# Side-chain changes in a nanobody against a Trm112 family protein

The target is a bacterial Trm112 family protein.

Target sequence: MSGLNPELLEILVCPDTRRSLKLADASLVERVNQFIRSGKVTNRGGQKVTEPVDGGLTPEGSGPQLFYPIREEIPVLLVEEGISLESLKD

Starting nanobody, numbered sequentially along the chain: QVQLVESGGGLVQAGGSLRLSCTASGYTSNILIYAWYRQAPGKERELVAAINEYGRTIYADSVKGRFTISRDNTKNTVSLQMDSLKPEDTAVYYCNAVDLDTRERRLLEFWGQGTQVTVSS

The predicted pose of the binder on its target:
């Protein structure tokens, strides 16, 4: 969980699309971490993601499927830190 | 670097109204969320209301329909209109801001010092 009051998560928005955000469930976090551990993740800023995440925030509703990392209970809400979930297909 | 100053607290009879105001100063161009919290003696601080930069709001169930949060981004202020006040609303009310710090690349919180609201029966 982030260090931010969880109630405030309800009104956080994606910095790119302005869609509401929610916490990623544990299965999604593990899936993202599996791809990170295999070296298959590049974020939208063009940086390879090499460290597993503690959690994530995902936009609700229709539109691009993005994942914003949470590390050490701190969300990283920057467009360039976002991970496209659509790019993590097998 | 962000400083928050609350005003508008005081003593009011049950059924009355108060309007709290909070002004943010310092580097404030990216305040994502303003919130109001309250803390009664012997109780934990609780969220009362919050508003994001686009006007989307949430309220504690105990205040829905009675309290209205609003913000003015040009003046860097957030307000809480409190109507139909009850003795149970007696507390110190705190202004809170959530800012995106691009140097630290994370969200930071700032707090005001609080303003007392007392509702007499």
């Amino acid at each position: 969980m982030s260090g931010l009051n969880p109630e405030l998560l309800e009104i956080l928005v994606c910095p790119d699309t302005r869609r509401s955000l929610k916490l990623a469930d544990a299965s999604l976090v593990e899936r993202v971490n599996q791809f990170i551990r295999s070296g298959k993740v590049t974020n939208r800023g063009g940086q390879k993601v090499t460290e597993p995440v503690d959690g994530g925030l995902t936009p609700e509703g229709s539109g691009p499927q993005l994942f914003y990392p949470i590390r050490e209970e701190i969300p990283v809400l920057l467009v360039e830190e976002g991970i496209s979930l659509e790019s993590l297909k097998d | 670097q962000v400083q928050l100053v609350e005003s508008g607290g005081g003593l009011v009879q049950a059924g009355g109204s108060l309007r709290l105001s909070c002004t943010a100063s310092g580097y404030t161009s990216n305040i994502l969320i303003y919130a109001w919290y309250r803390q009664a003696p012997g109780k934990e601080r609780e969220l009362v209301a919050a508003i994001n930069e686009y006007g989307r709001t949430i309220y504690a169930d105990s205040v829905k329909g009675r309290f209205t949060i609003s913000r003015d981004n040009t003046k860097n202020t957030v307000s809480l209109q409190m109507d139909s006040l009850k003795p149970e609303d007696t507390a110190v009310y705190y202004c809170n801001a959530v800012d995106l710090d691009t140097r630290e690349r994370r969200l930071l919180e700032f707090w005001g010092q609080g303003t007392q609201v007392t509702v007499s029966s």

All structures and effects described here are computed predictions of the binding interface, not measurements.

## Tyr54→Asp and Arg56→Asn

Making Tyr54→Asp and Arg56→Asn in CDR2 leaves the modelled interface comparable to that of the parent, the best design so far. Asp54 trades packing on target Val13 and Arg18 for a salt bridge to Arg18, as also formed by binder Glu53. Asn56 loses the hydrogen bond to target Ser20 and only grazes Ile11. Gains and losses may cancel.

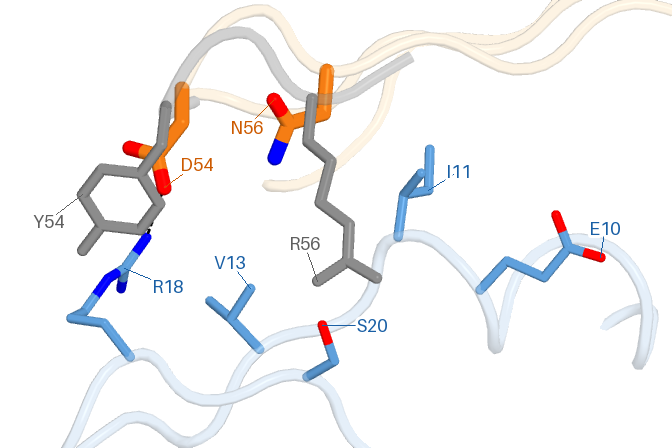
Tyr54→Asp and Arg56→Asn near target Ile11, Val13, Arg18 and Ser20, with old side chains gray, new ones orange and target residues blue. Each close-up shows one of several predicted models, with close polar atoms joined by dashes; a bond that most other predictions lack is treated as absent in the text.

## Ser29→Asp and Thr102→Arg

With Ser29→Asp in CDR1 and Thr102→Arg in CDR3, the modelled interface improves. Neither original residue contacts the target steadily, nor does Asp29. Arg102 packs against target Leu78 and forms a salt bridge with Glu80, while binder Leu100 gains contact with Leu77. Arginine's long stem and charged tip suit this greasy and acidic patch, although neither change is isolated. Both are carried forward.

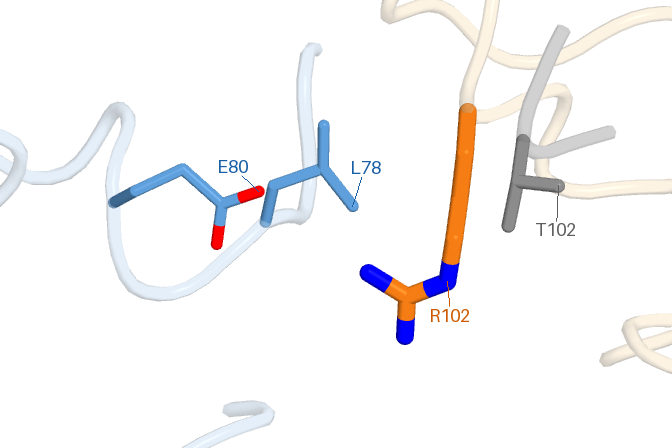
Thr102→Arg beside target Leu78 and Glu80.

## Ile58→Leu

Ile58→Leu in CDR2 has no clear effect on the modelled interface. Isoleucine rests on Leu8 and Ile11 of a target helix, whereas leucine only brushes Glu7, Glu10 and Ile11. The looser packing appears tolerated, but Ile58 stays.

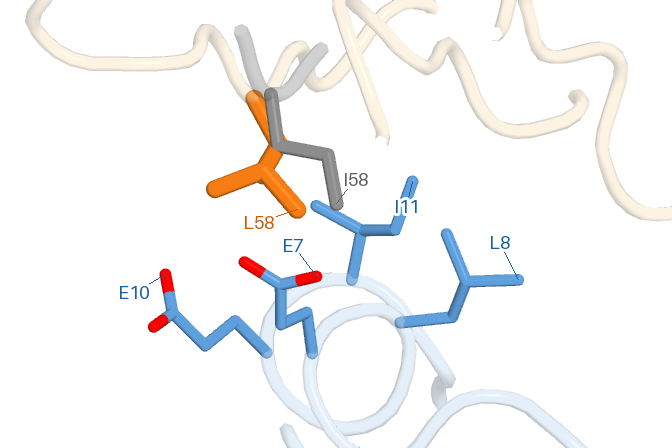
Ile58→Leu with target Glu7, Leu8, Glu10 and Ile11.

## Ala50→Met

On introducing Ala50→Met in CDR2, the modelled interface deteriorates. Alanine hardly reaches target Leu8 and Ile11, while methionine packs on Glu7 and Ile11. However, binder Ile33 and Leu47 lose Leu8, and binder Tyr37 loses its hydrogen bond to Asn5. The added bulk probably unseats the target helix.

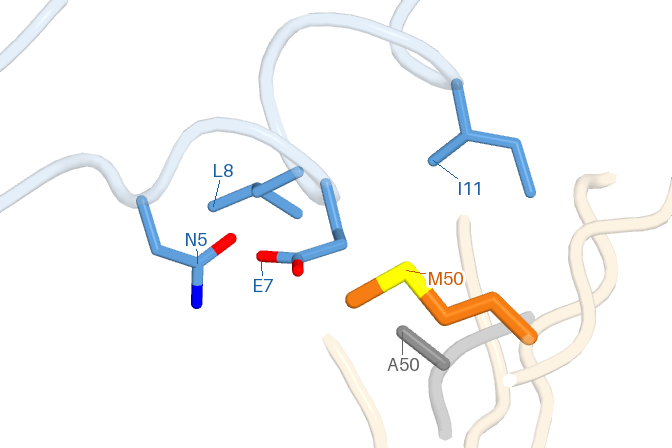
Ala50→Met with target Asn5, Glu7, Leu8 and Ile11.

## Arg56→Lys

The Arg56→Lys mutant is level with the parent. Lysine keeps the charge and the packing on target Ile11, and hydrogen-bonds to the Glu10 backbone instead of Ser20. The two arrangements seem interchangeable, and arginine is retained.

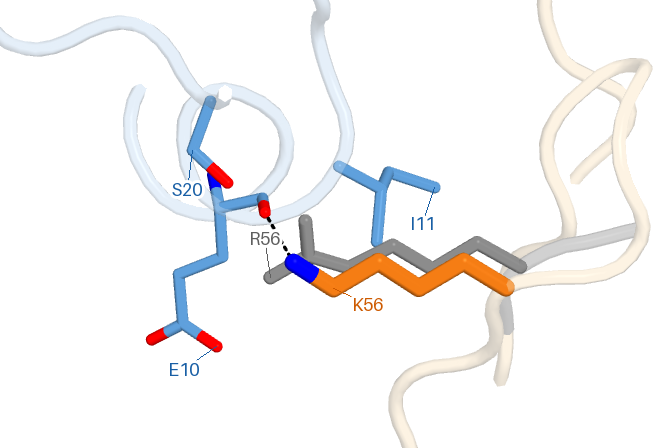
Arg56→Lys near target Glu10, Ile11 and Ser20.

## Ala50→Thr

Ala50→Thr causes the modelled interface to deteriorate. Threonine lies more firmly against target Leu8 and Ile11, but binder Ile33 and Ile58 lose Leu8, and binder Leu100 loses Leu77. As with methionine, filling this space seems to cost the neighbours their contacts.

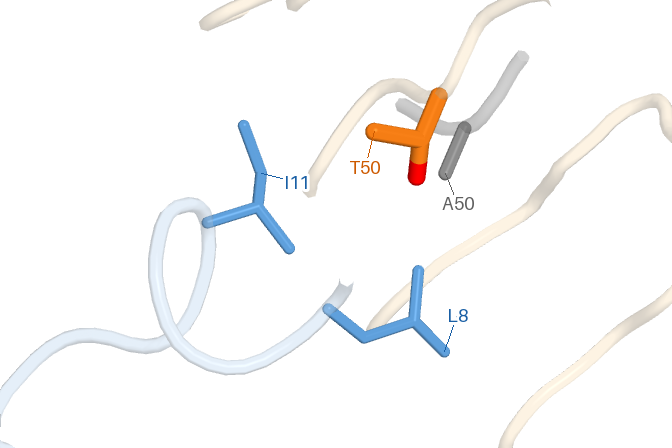
Ala50→Thr against target Leu8 and Ile11.

## Leu100→Asn

After Leu100→Asn in CDR3, the modelled interface improves. Leucine packs on target Leu77 and Leu78, whereas asparagine hydrogen-bonds to the Leu77 backbone. Binder Ile58 also picks up target Glu10. A loop of hydrophobic residues still exposes polar main-chain groups, and satisfying one probably explains the gain. Asn100 joins the parent.

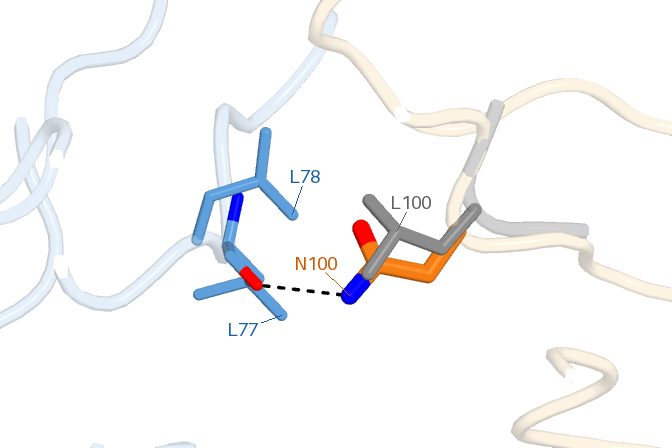
Leu100→Asn beside target Leu77 and Leu78.

## Arg56→Ser

Arg56→Ser leaves the modelled interface essentially as good as before. The short serine gives up the bond to target Ser20 and most contact with Ile11, which suggests that arginine contributes little here. The parent stands.

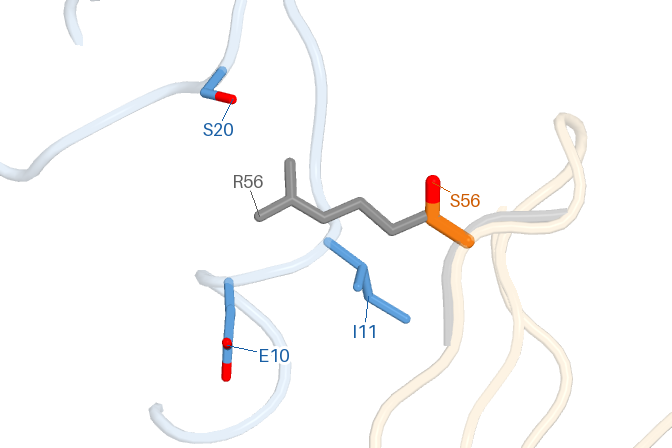
Arg56→Ser near target Glu10, Ile11 and Ser20.

## Ile51→His and Arg102→Leu

When Ile51→His in CDR2 accompanies Arg102→Leu, the modelled interface deteriorates. Either residue at 51 merely grazes target Ile11. Leu102 cannot pair with target Glu80 and scarcely reaches Leu78. The lost salt bridge and packing are plausible causes, though histidine may contribute.

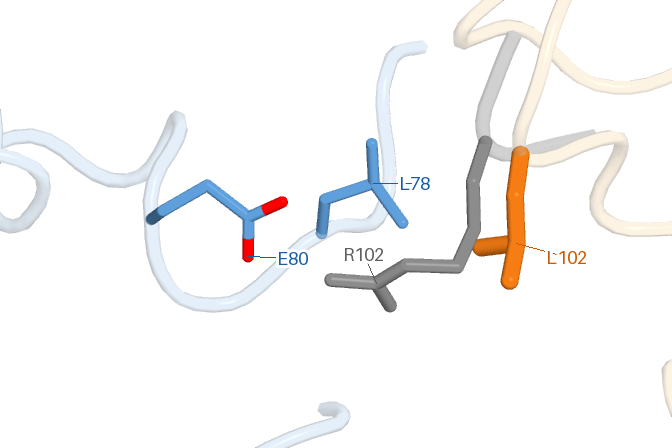
Arg102→Leu beside target Leu78 and Glu80.

## Leu107→Ile

Leu107→Ile in CDR3 makes little difference and is not kept. Both isomers pack on target Pro75 and Leu77 and form a main-chain hydrogen bond with Pro75, so either aliphatic shape appears to fit.

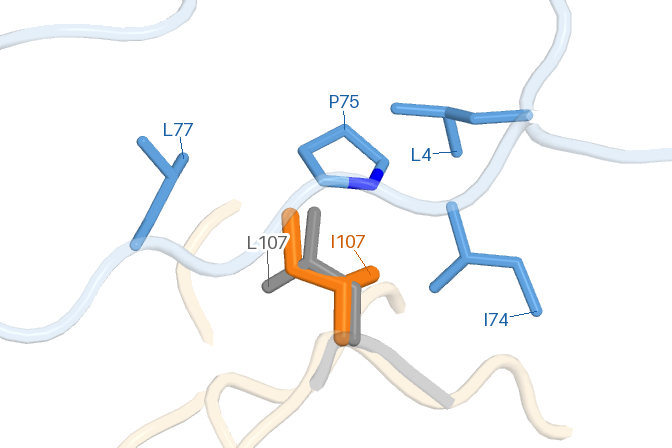
Leu107→Ile with target Leu4, Ile74, Pro75 and Leu77.

## Tyr54→Thr and Arg106→Tyr

Combining Tyr54→Thr with Arg106→Tyr in CDR3 makes the modelled interface deteriorate. Thr54 loses tyrosine's packing on target Val13 and Arg18 and its hydrogen bond to Arg18. Tyr106 keeps target Ile74 and adds Val76, but neighbouring Leu107 loses its main-chain bond to Pro75. Either change could be responsible.

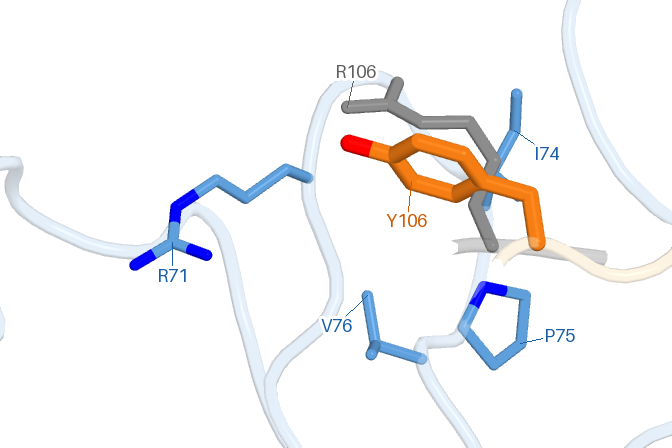
Arg106→Tyr near target Ile74, Pro75 and Val76.

## Val98→Leu

With Val98→Leu in CDR3, the modelled interface holds steady. Valine packs on target Leu4, while the longer leucine makes only glancing contact with Met1, Leu4 and Leu8. The extra reach brings no evident benefit, and valine remains.

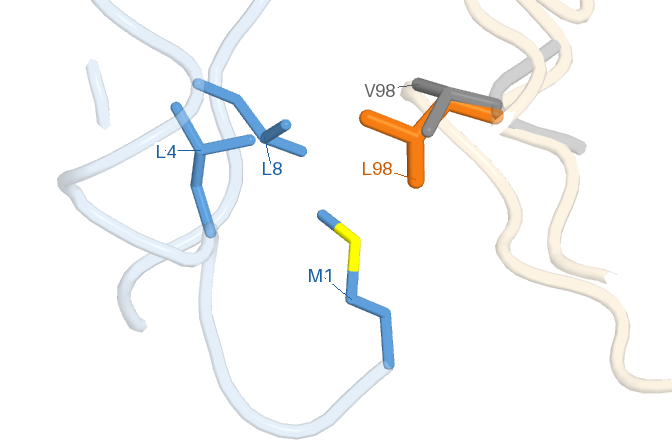
Val98→Leu with target Met1, Leu4 and Leu8.

## Arg56→Lys

Arg56→Lys, now in the parent containing Asn100, is again neutral and is set aside. Lysine exchanges target Ser20 for the Glu10 backbone and keeps Ile11, consistent with a tolerant position. Binder Glu109 also packs on target Leu4.

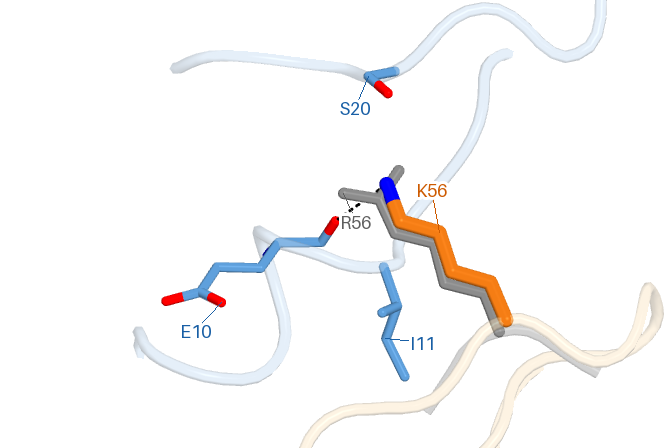
Arg56→Lys near target Glu10, Ile11 and Ser20.

## Leu107→Phe

In the Leu107→Phe mutant, the modelled interface deteriorates. The ring adds target Leu4 and Leu12 to the contacts with Pro75 and Leu77, but the main-chain bond to Pro75 disappears. Phenylalanine may hold apart backbones that leucine and isoleucine allow to pair.

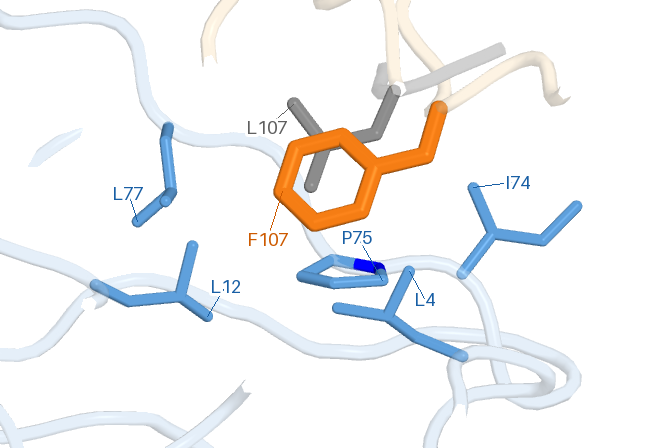
Leu107→Phe with target Leu4, Leu12, Pro75 and Leu77.

## Arg56→Tyr and Arg105→Tyr

With Arg56→Tyr and the CDR3 change Arg105→Tyr together, the modelled interface deteriorates. Tyr56 rests on target Val13 in place of Ile11 and Ser20. Tyr105 keeps target Leu78 but forfeits the salt bridge to Glu81. This pair alone cannot show which loss matters.

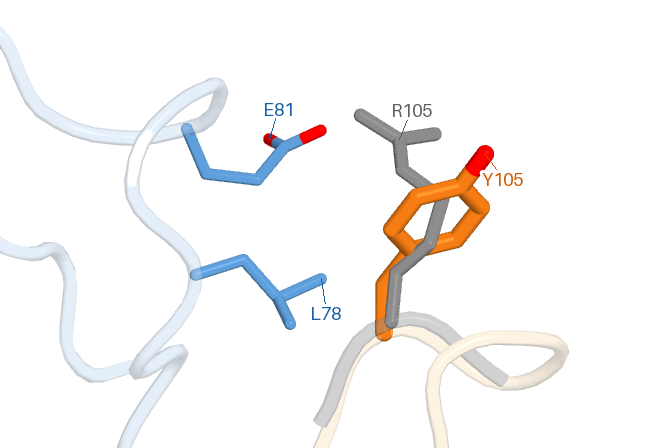
Arg105→Tyr beside target Leu78 and Glu81.

## Arg105→Tyr

The modelled interface under Arg105→Tyr alone also deteriorates. Packing on target Leu78 survives, but the neutral ring cannot form arginine's salt bridge with Glu81. This change suffices for a decline, most likely through the missing charge.

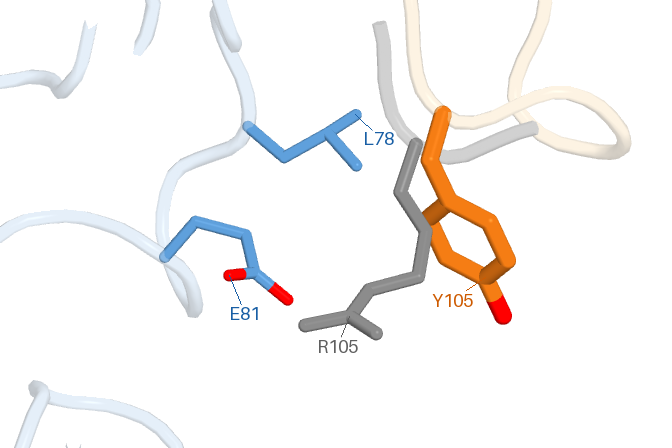
Arg105→Tyr, as a single change, beside target Leu78 and Glu81.

## Leu108→Val

Given Leu108→Val in CDR3, the modelled interface improves. Leucine has no steady target contact and valine only brushes Met1, against which binder Glu109 now packs. These sparse contacts do not fully explain the gain, which may reflect how the loop sits. Val108 is carried forward.

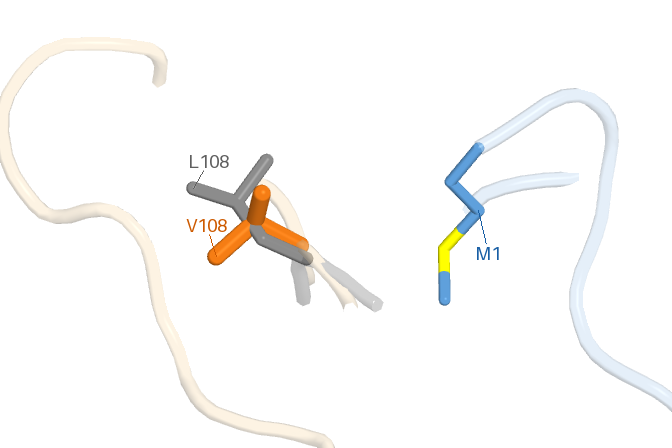
Leu108→Val near target Met1.

## Asn52→Leu and Ile58→Val

With Asn52→Leu and Ile58→Val in CDR2, the modelled interface deteriorates sharply. Leu52 packs on target Ile11 and Val13 but cannot make asparagine's hydrogen bond to the Ile11 backbone. The shorter Val58 keeps Ile11 while losing Leu8 and Glu10, and binder Ile33 loses Leu12. Binder Arg56 gains a bond to the Glu10 backbone, apparently too little to compensate. The two changes are not tested separately.

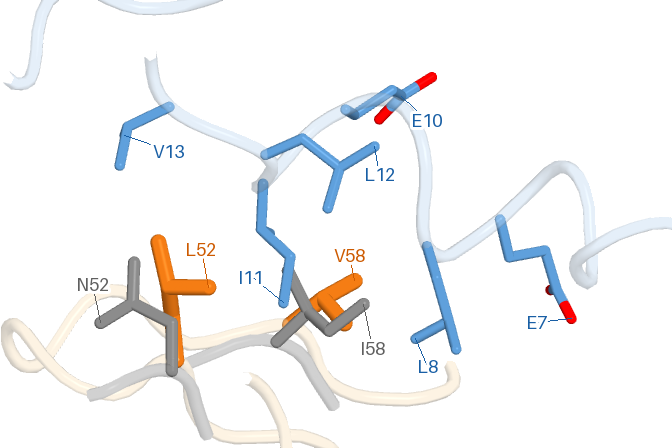
Asn52→Leu and Ile58→Val with target Leu8, Glu10, Ile11, Leu12 and Val13.

## Final design

The best design carries Ser29→Asp, Leu100→Asn, Thr102→Arg and Leu108→Val. Its interface is predicted with confidence and is greatly improved over the start.

Final sequence: QVQLVESGGGLVQAGGSLRLSCTASGYTDNILIYAWYRQAPGKERELVAAINEYGRTIYADSVKGRFTISRDNTKNTVSLQMDSLKPEDTAVYYCNAVDNDRRERRLVEFWGQGTQVTVSS

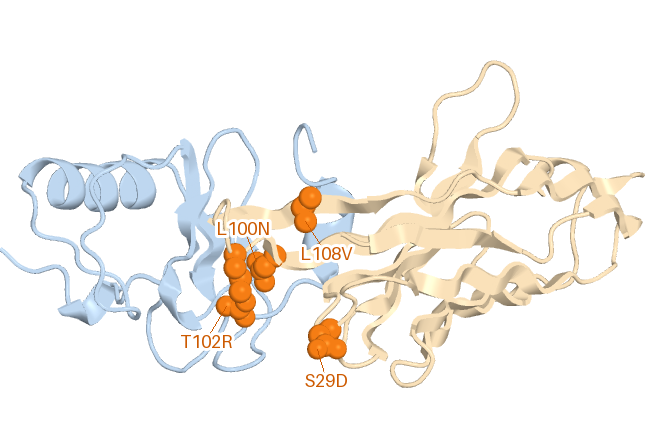
The final complex, with the target pale blue, the binder pale orange and side chains that differ from the start as orange spheres.

## What the target favors

Around target Leu8, Ile11 and Leu12, the predictions favor hydrophobic packing from binder Ile33, Leu47 and Ile58, with a small alanine at 50. Binder Tyr37 hydrogen-bonds to target Asn5, Asn52 to the Ile11 backbone, and Tyr54 covers Val13 and Arg18. Position 56 accepts several polar side chains.

Along the target loop from Ile74 to Leu78, they favor backbone hydrogen bonds: asparagine at binder position 100 for Leu77, and leucine or isoleucine at 107, whose main chain pairs with Pro75. Arginines at 102 and 105 complement target Glu80 and Glu81, and valine is preferred to leucine at 108.

The models argue against enlarging position 50, placing phenylalanine at 107, removing the charges that face the glutamates, or replacing Asn52 with leucine while shortening Ile58. Extra packing tends not to pay when it costs a backbone hydrogen bond or a neighbour's contacts.